Our starting design is a helical minibinder of 64 residues, modelled with its first two helices lying against an NADPH:quinone oxidoreductase from Geomicrobium.

The target: MKPLNIIGISGSLRSASLNTKLLRQAISKEVPGLAITEYPLKNIPLFNGDLENDGDPEQIRDFKEAIQKSDGVLIVTPEYHQGIPGVLKNALDWAGSDANENMLNGHFAGVIGVTPTNSGTAGAQQQVIQTLKAAGATVMEDHSLKVAKAPDKFETNGQLSDKETDEALLSYLNTFADWLRKKI

The starting binder: QDEAEYDEEDQVQILELLDEFYELSSSERERDAFWAELQRMAANGVPLAEIVAFAEEQVQAARQ

Modelled complex:
């Protein structure tokens, strides 16, 4: 069984981000045959069609190469007013642009999220899924993880203290791995 | 000091301000307009430090 290599993206740059904590918990699970590597969005400059026409900047070439070499992308998104965060929109515009190589076309993704509110990022997840699909990606939609009413579900060290959420994360990751294996 | 390093710091700061503005503004129209203006300034070669200053003013206004 070949190991799956996943790029994990947190859709927030805030240092105390619950979504970054959730991504790191996913990484720490070390699900057999599923390796997740965090890709920080701070390295992705503002989308600029003029720069794209002159060939991708180095940071964008590195980003697209990371996606190309991966078996899939796991996006962990906050929800800002039921919508996609700007920094995530920016990254997806670069990755999915047809002007140079569109690395999302034909690629595979999962979307999860965590909020302090009751929504569990449901609205943001829908927008991220539609953005990914518009760029040509296939998204695992039959299973989702929507973590509501954080931060009480995380310890200070970033570990999940809520057993139900911890089990749901593990279940999601195993399902995502099985789903990806059927696609590649 | 290496000017390329200052540009990288400004780039990261612009992204941090973009993240914060999207969290603060409840208006999709305002978020879209902010995003579009940042892109327009960048495309027109506005120095990154000036884009930072603009973004800081917009974020500060949104914090009210």
């Amino acid at each position: 069984m070949k190991p799956l290599n996943i790029i994990g993206i947190s859709g927030s740059l805030r240092s105390a981000s619950l979504n970054t904590k959730l991504l790191r918990q996913a990484i720490s699970k070390e699900v057999p045959g599923l390796a997740i590597t965090e890709y920080p969005l701070k390295n992705i400059p503002l989308f600029n069609g003029d720069l794209e026409n002159d060939g991708d900047p180095e940071q964008i070439r590195d980003f697209k190469e990371a996606i190309q070499k991966s078996d899939g992308v796991l996006i962990v998104t906050p929800e800002y007013h039921q919508g996609i965060p700007g920094v995530l929109k920016n990254a997806l515009d670069w990755a999915g642009s047809d002007a140079n190589e569109n690395m999302l076309n034909g690629h595979f993704a999962g979307v999860i999220g965590v909020t302090p509110t009751n929504s569990g990022t449901a609205g943001a997840q829908q927008q991220v899924i539609q953005t990914l699909k518009a760029a040509g990606a296939t998204v695992m939609e039959d299973h989702s993880l929507k973590v509501a009413k954080a931060p009480d579900k995380f310890e200070t060290n970033g570990q999940l203290s809520d057993k139900e959420t911890d089990e749901a994360l593990l279940s999601y990751l195993n399902t995502f791995a099985d789903w990806l294996r059927k696609k590649i | 000091q290496d000017e390329a390093e200052y540009d990288e710091e400004d780039q990261v700061q612009i992204l941090e301000l973009l993240d914060e503005f999207y969290e603060l503004s409840s208006s999709e129209r305002e978020r879209d307009a902010f995003w579009a203006e940042l892109q327009r300034m960048a495309a027109n070669g506005v120095p990154l430090a000036e884009i930072v200053a603009f973004a800081e003013e917009q974020v500060q206004a949104a914090r009210q």

Every structure and effect on binding here is a computed estimate, and none has been measured.

On the binder's first helix, Ile14, Leu15 and Leu18 rest against the target's Leu46, Lys42 and Val87 respectively, while Asp19 and Tyr22 meet the target's Tyr80. On the second, Trp35 covers the target's Leu46, Phe47, Lys89 and Asn90, and Asp32 pairs with that lysine.

Round one puts isoleucine in place of Val12, asparagine in place of Gln39 and tyrosine in place of Leu48. At a first pass, this seems to help predicted binding. Positions 12 and 39 only graze the target, before and after, and 48 makes no lasting contact, so the interface offers little explanation. This becomes the baseline.

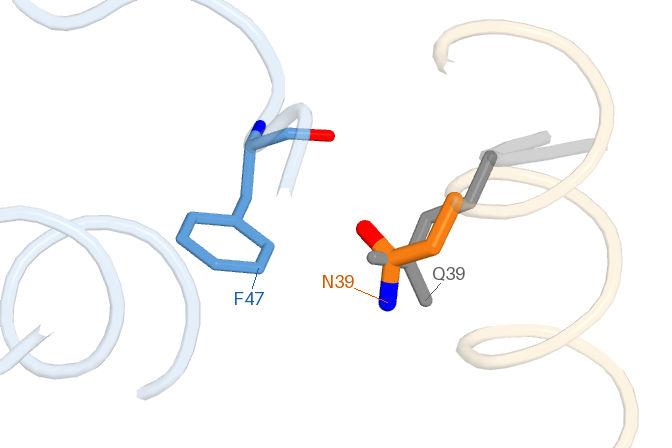
Asparagine in place of Gln39 near the target's Phe47, with the old side chain gray, the new one orange and target residues blue. Dashes in these pictures mark polar contacts in a single prediction; the text counts only contacts that most of the models share.

Round two puts phenylalanine in place of Leu18, asparagine in place of Leu38 and leucine in place of Asn39. The predicted effect is much weaker binding. The model cannot place this variant reliably. Crowding at the target's Gly86 and Val87, or a polar group against its Leu46, could be responsible.

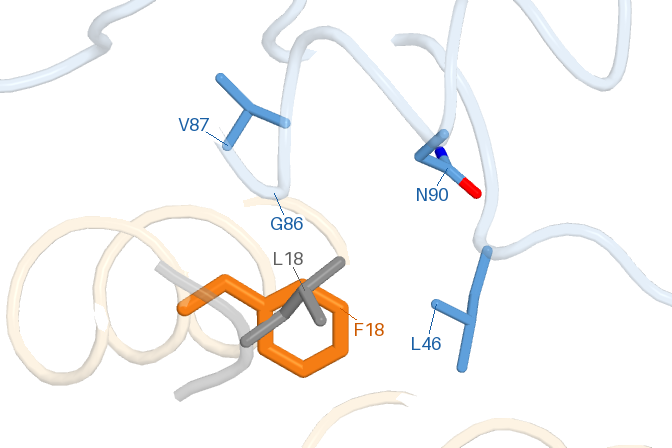
Phenylalanine in place of Leu18, with the target's Leu46, Gly86, Val87 and Asn90.

Round three tries phenylalanine in place of Leu15 and arginine in place of Glu23. Against the baseline, the variant is predicted to bind far more weakly. The leucine lay against the target's Leu13 and Lys42, and the glutamate against its Tyr80, but with no trustworthy pose we cannot follow their replacements.

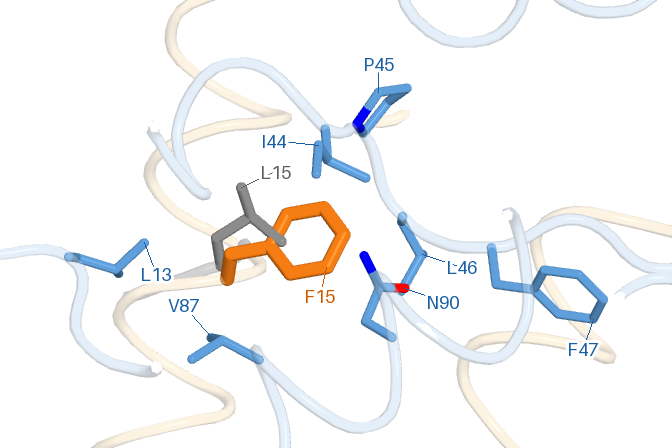
Phenylalanine in place of Leu15, laid onto the earlier pose near the target's Leu13, Leu46 and Val87.

Round four brings lysine in place of Gln11 and tyrosine in place of Trp35. This looks like a large help to predicted binding. Tyrosine gives up tryptophan's contact with the target's Phe47, but still lies against Lys89, Asn90 and Asp93, and now hydrogen bonds to the latter two. Its hydroxyl plausibly suits this polar patch. Lys11 leaves the target's Pro45 and only brushes Gln59, though we cannot exclude a contribution from it. Both substitutions join the baseline.

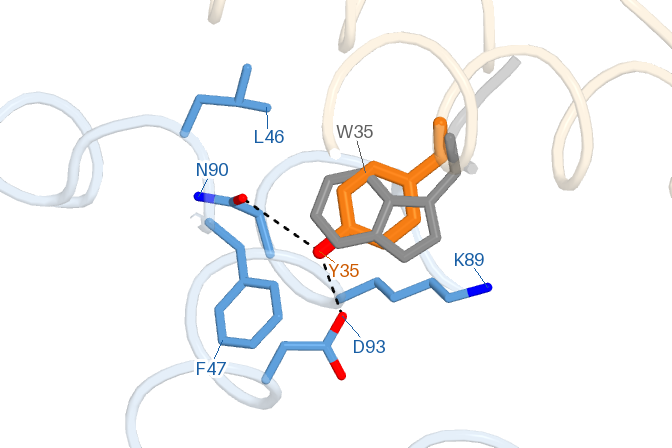
Tyrosine in place of Trp35, with the target's Phe47, Lys89, Asn90 and Asp93.

In round five we have tyrosine in place of Glu8, arginine in place of Tyr35 and serine in place of Asn39. The expected effect is that binding gets much weaker. Arginine forms a salt bridge with the target's Asp93, but loses tyrosine's hydrogen bonds and brings positive charge close to the target's Lys89, probably a poor trade. Serine keeps a hydrogen bond that Asn39 now makes to the target's Phe47 backbone, and position 8 stays peripheral.

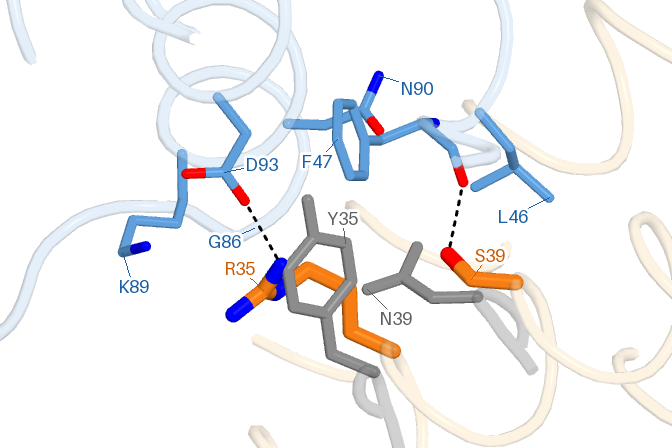
Arginine in place of Tyr35 and serine in place of Asn39, with the target's Phe47, Lys89 and Asp93.

Round six combines phenylalanine in place of Leu15, serine in place of Asn39 and glycine in place of Ala43. Modelled binding falls far below the baseline's. No dependable pose emerges. Glycine can destabilize a helix, but this is also a second setback involving Phe15.

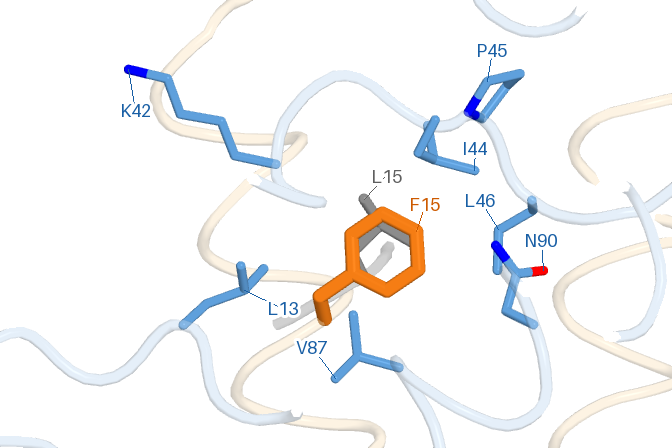
Phenylalanine in place of Leu15, with the target's Leu13, Lys42 and Val87.

Round seven takes phenylalanine in place of Leu15, tryptophan in place of Tyr22 and alanine in place of Ser25. This appears to hurt predicted binding badly. The binder shifts: Phe15 moves onto the target's Leu46, Gly86, Val87 and Asn90, while Trp22 leaves the target's Tyr80 and Asp19 loses its hydrogen bond there. The larger rings may not fit the original arrangement.

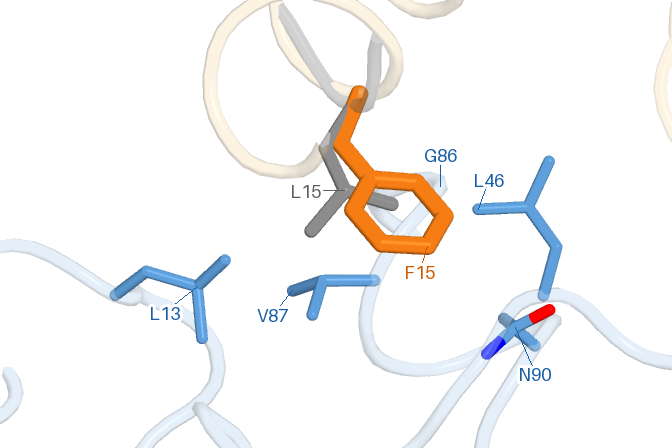
Phenylalanine in place of Leu15 near the target's Leu46, Val87 and Asn90, with the old binder laid onto the new pose.

Round eight has phenylalanine in place of Leu15, arginine in place of Glu23 and glycine in place of Ala43. The computed result is much weaker binding. Positions 23 and 43 keep their contacts, but Phe15 abandons the target's Leu13 and Lys42 for Ile44, Val87 and Asn90. The binder's Asn39 and Ala42 also lose hydrogen bonds, suggesting that the disturbance reaches the second helix.

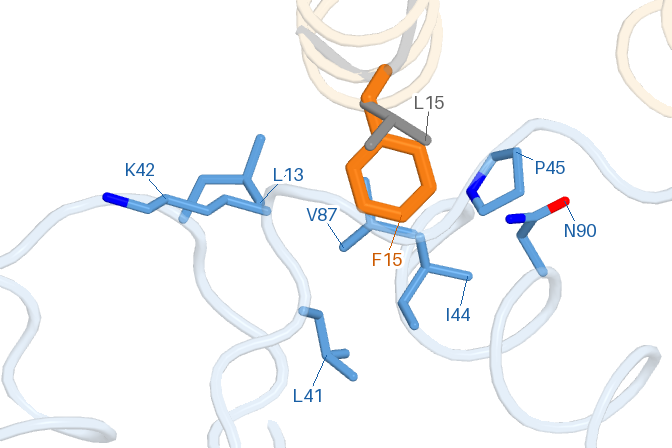
Phenylalanine in place of Leu15, with the target's Leu13, Ile44, Val87 and Asn90.

Round nine puts glutamine in place of Glu8, arginine in place of Glu23 and alanine in place of Ser25. Variant and baseline are predicted to bind about equally, and the baseline stays. Arg23 still lies on the target's Tyr80 and bonds to His81 through the backbone, while Ala25 loses serine's bond to that histidine. Since Arg23 is tolerated here, suspicion for round three falls on Phe15.

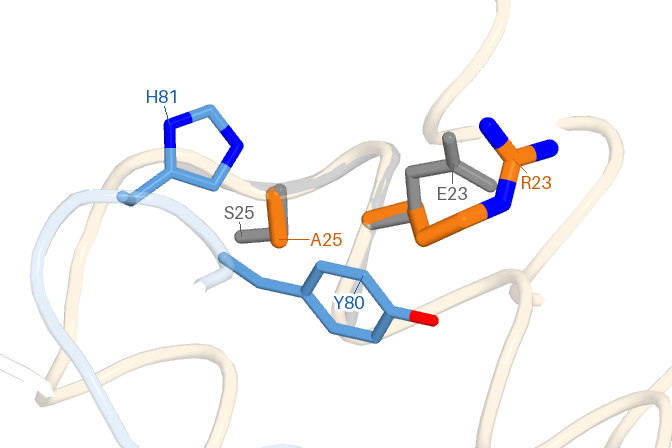
Arginine in place of Glu23 and alanine in place of Ser25, with the target's Tyr80 and His81.

Round ten tries phenylalanine in place of Tyr22, tryptophan in place of Tyr35 and arginine in place of Asn39. This seems to hurt modelled binding greatly. Phe22 keeps the same neighbours, but the hydrogen bonds from 35 and 39 disappear, as does Ala42's hold on the target's Asn48. Those polar contacts may well matter more than added bulk.

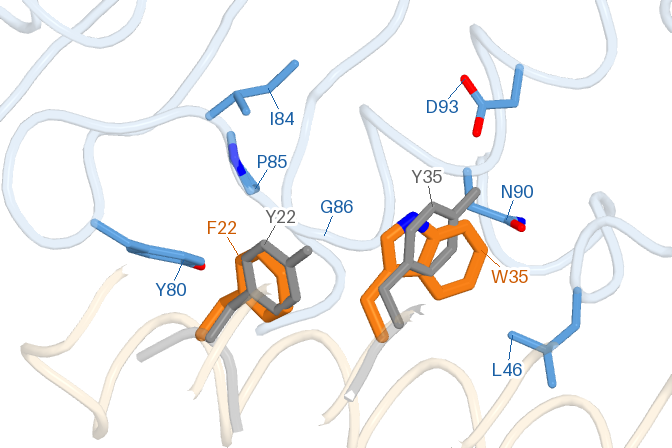
Tryptophan in place of Tyr35 and phenylalanine in place of Tyr22, with the target's Tyr80, Pro85, Asn90 and Asp93.

Round eleven brings lysine in place of Ser25 and alanine in place of Arg31. Binding is expected to weaken sharply. Lys25 preserves the backbone bond to the target's His81, and Arg31 was only skimming that residue, so the contacts do not explain a drop this large.

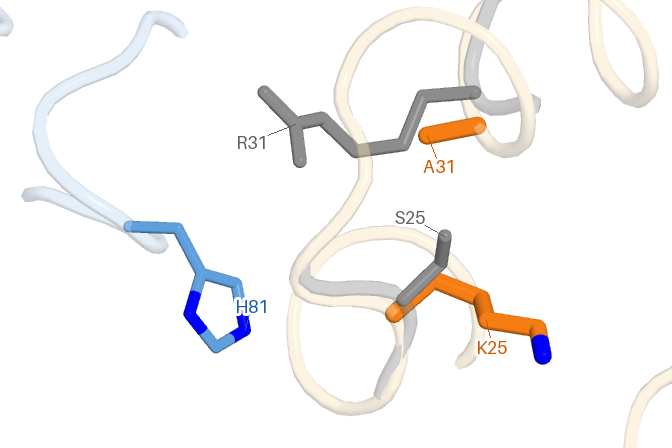
Lysine in place of Ser25 and alanine in place of Arg31, with the target's His81.

Round twelve uses alanine in place of Glu23 and leucine in place of Ala42. Predicted binding is about level with the baseline, which we keep. Ala23 retains glutamate's contacts, suggesting that the long side chain is dispensable. Leu42 gains contact with the target's Leu46 but loses the backbone bond to Asn48, perhaps an even exchange.

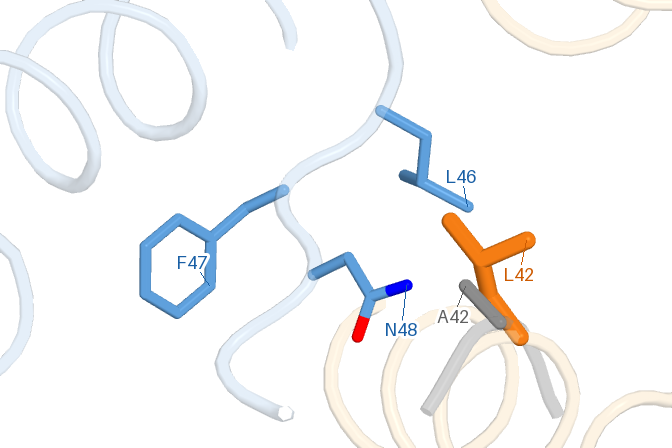
Leucine in place of Ala42, with the target's Leu46, Phe47 and Asn48.

Round thirteen sets leucine in place of Glu16, phenylalanine in place of Leu18 and leucine in place of Asn39. This looks very damaging to predicted binding. Leu16 stays on the target's Leu13, and Phe18 reaches further, to its Leu46 and Asn90. But Leu39 cannot make asparagine's hydrogen bond, and Tyr35 no longer rests on the target's Asp93. The extra nonpolar contact apparently fails to compensate.

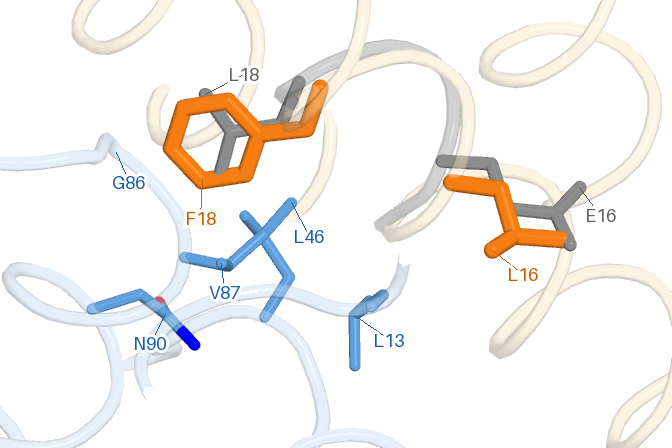
Phenylalanine in place of Leu18 and leucine in place of Glu16, with the target's Leu13, Leu46, Val87 and Asn90.

Round fourteen puts valine in place of Leu15, tyrosine in place of Leu18 and phenylalanine in place of Asp19. The expected effect is far weaker binding. The pose becomes uncertain, perhaps because all three residues around the target's Val87 and Leu13 change shape, and phenylalanine cannot supply aspartate's hydrogen bond to its Tyr80.

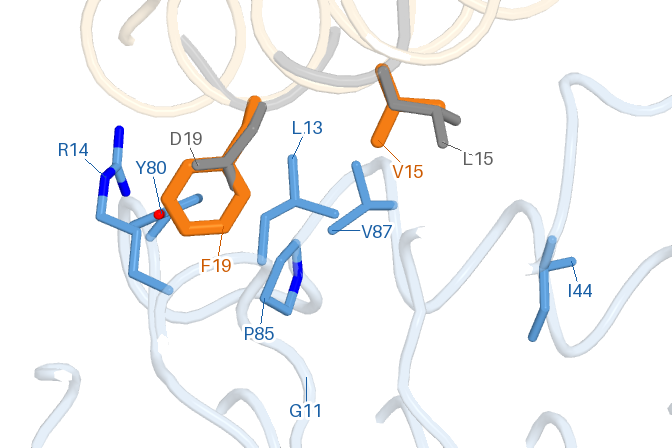
Phenylalanine in place of Asp19 and valine in place of Leu15, laid onto the earlier pose near the target's Leu13, Tyr80 and Val87.

Round fifteen has phenylalanine in place of Leu15, histidine in place of Leu24 and phenylalanine in place of Leu38. Next to the baseline, computed binding is much weaker. The binder shifts again, with Phe15 settling on the target's Leu46 and Val87, Phe38 losing touch with the target, and Asp19 losing its bond to Tyr80. The resemblance to round seven points toward Phe15.

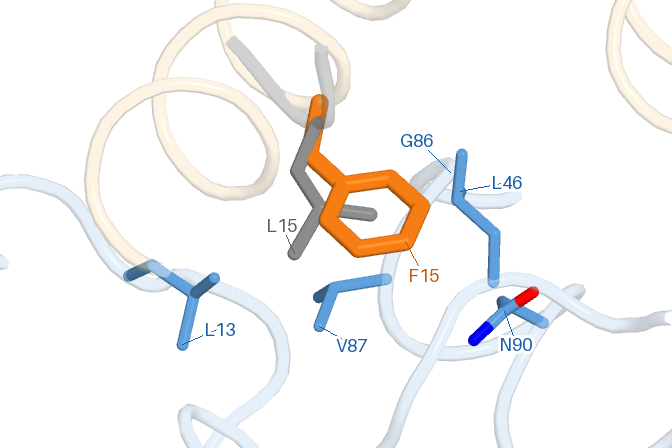
Phenylalanine in place of Leu15 near the target's Leu46, Gly86 and Val87, with the old binder laid onto the new pose.

Round sixteen tries valine in place of Asp19, methionine in place of Tyr22 and aspartate in place of Tyr35. This seems to cost a great deal of predicted binding. There is no reliable pose to inspect, but two aromatic rings are gone, and Asp35 would presumably face like charge at the target's Asp93.

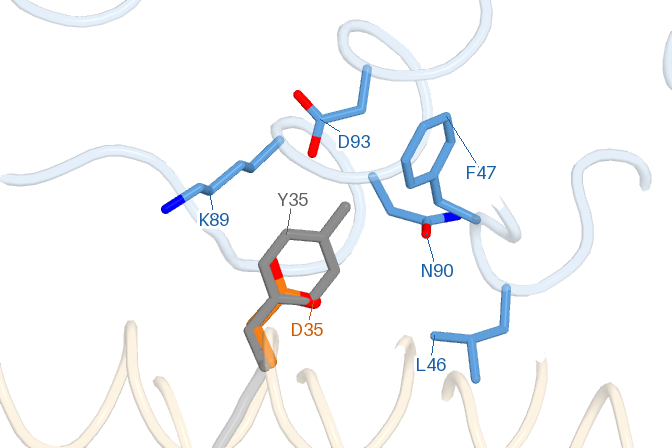
Aspartate in place of Tyr35, laid onto the earlier pose near the target's Lys89, Asn90 and Asp93.

Round seventeen brings valine in place of Ile14, isoleucine in place of Glu23 and phenylalanine in place of Asn39. The expected effect is a steep loss of binding. Ile23 keeps its contacts, but the shorter Val14 scarcely reaches the target's Leu46, and Phe39 trades a hydrogen bond for packing on its Phe47 and Asn48. Either change could contribute.

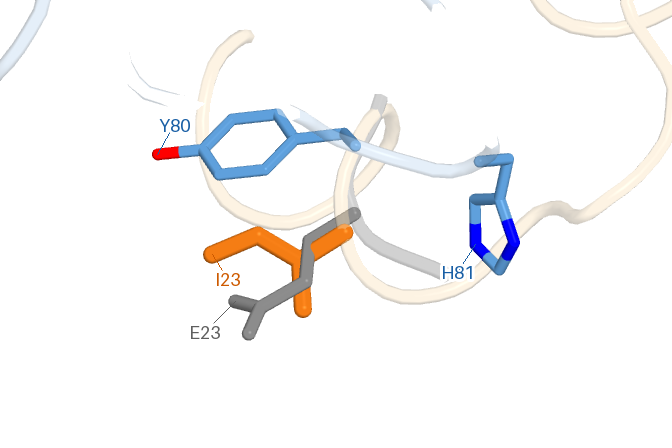
Isoleucine in place of Glu23, with the target's Tyr80 and His81.

The best design is therefore the baseline from round four, carrying Lys11, Ile12, Tyr35, Asn39 and Tyr48. Its interface is modelled with confidence, and it is predicted to bind far better than the start.

Its sequence: QDEAEYDEEDKIQILELLDEFYELSSSERERDAFYAELNRMAANGVPYAEIVAFAEEQVQAARQ

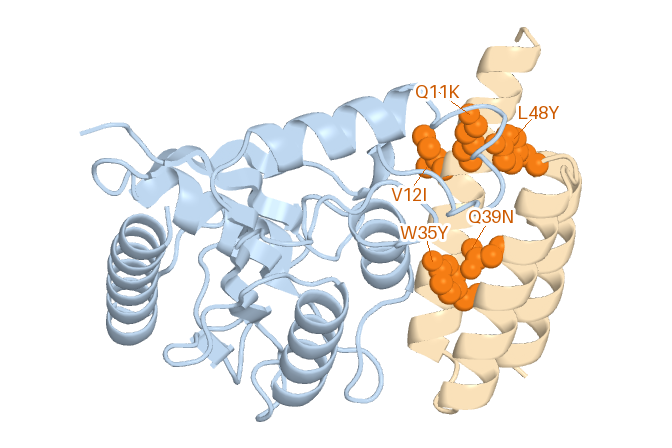
The final complex, with the target pale blue, the binder pale orange and side chains that differ from the start as orange spheres.

So what does this target want? Substitutions always came in groups, so each preference is an inference. The predictions favor aliphatic side chains at binder positions 14, 15, 18 and 38, covering the target's Leu13, Lys42, Leu46 and Val87. They favor Asp19 hydrogen bonding to the target's Tyr80, with an aromatic ring at 22 beside it. On the second helix, they favor Tyr35 bonding to the target's Asn90 and Asp93, and Asn39 reaching its Phe47 backbone. Asp32 pairs with the target's Lys89, though it was never varied. Position 23 appears permissive.

The predictions argue against aromatic rings at 15 or 18, a charged residue at 35, and bulky residues that give up the hydrogen bond at 39. Here, a close fit with well-placed hydrogen bonds appears to count for more than larger side chains.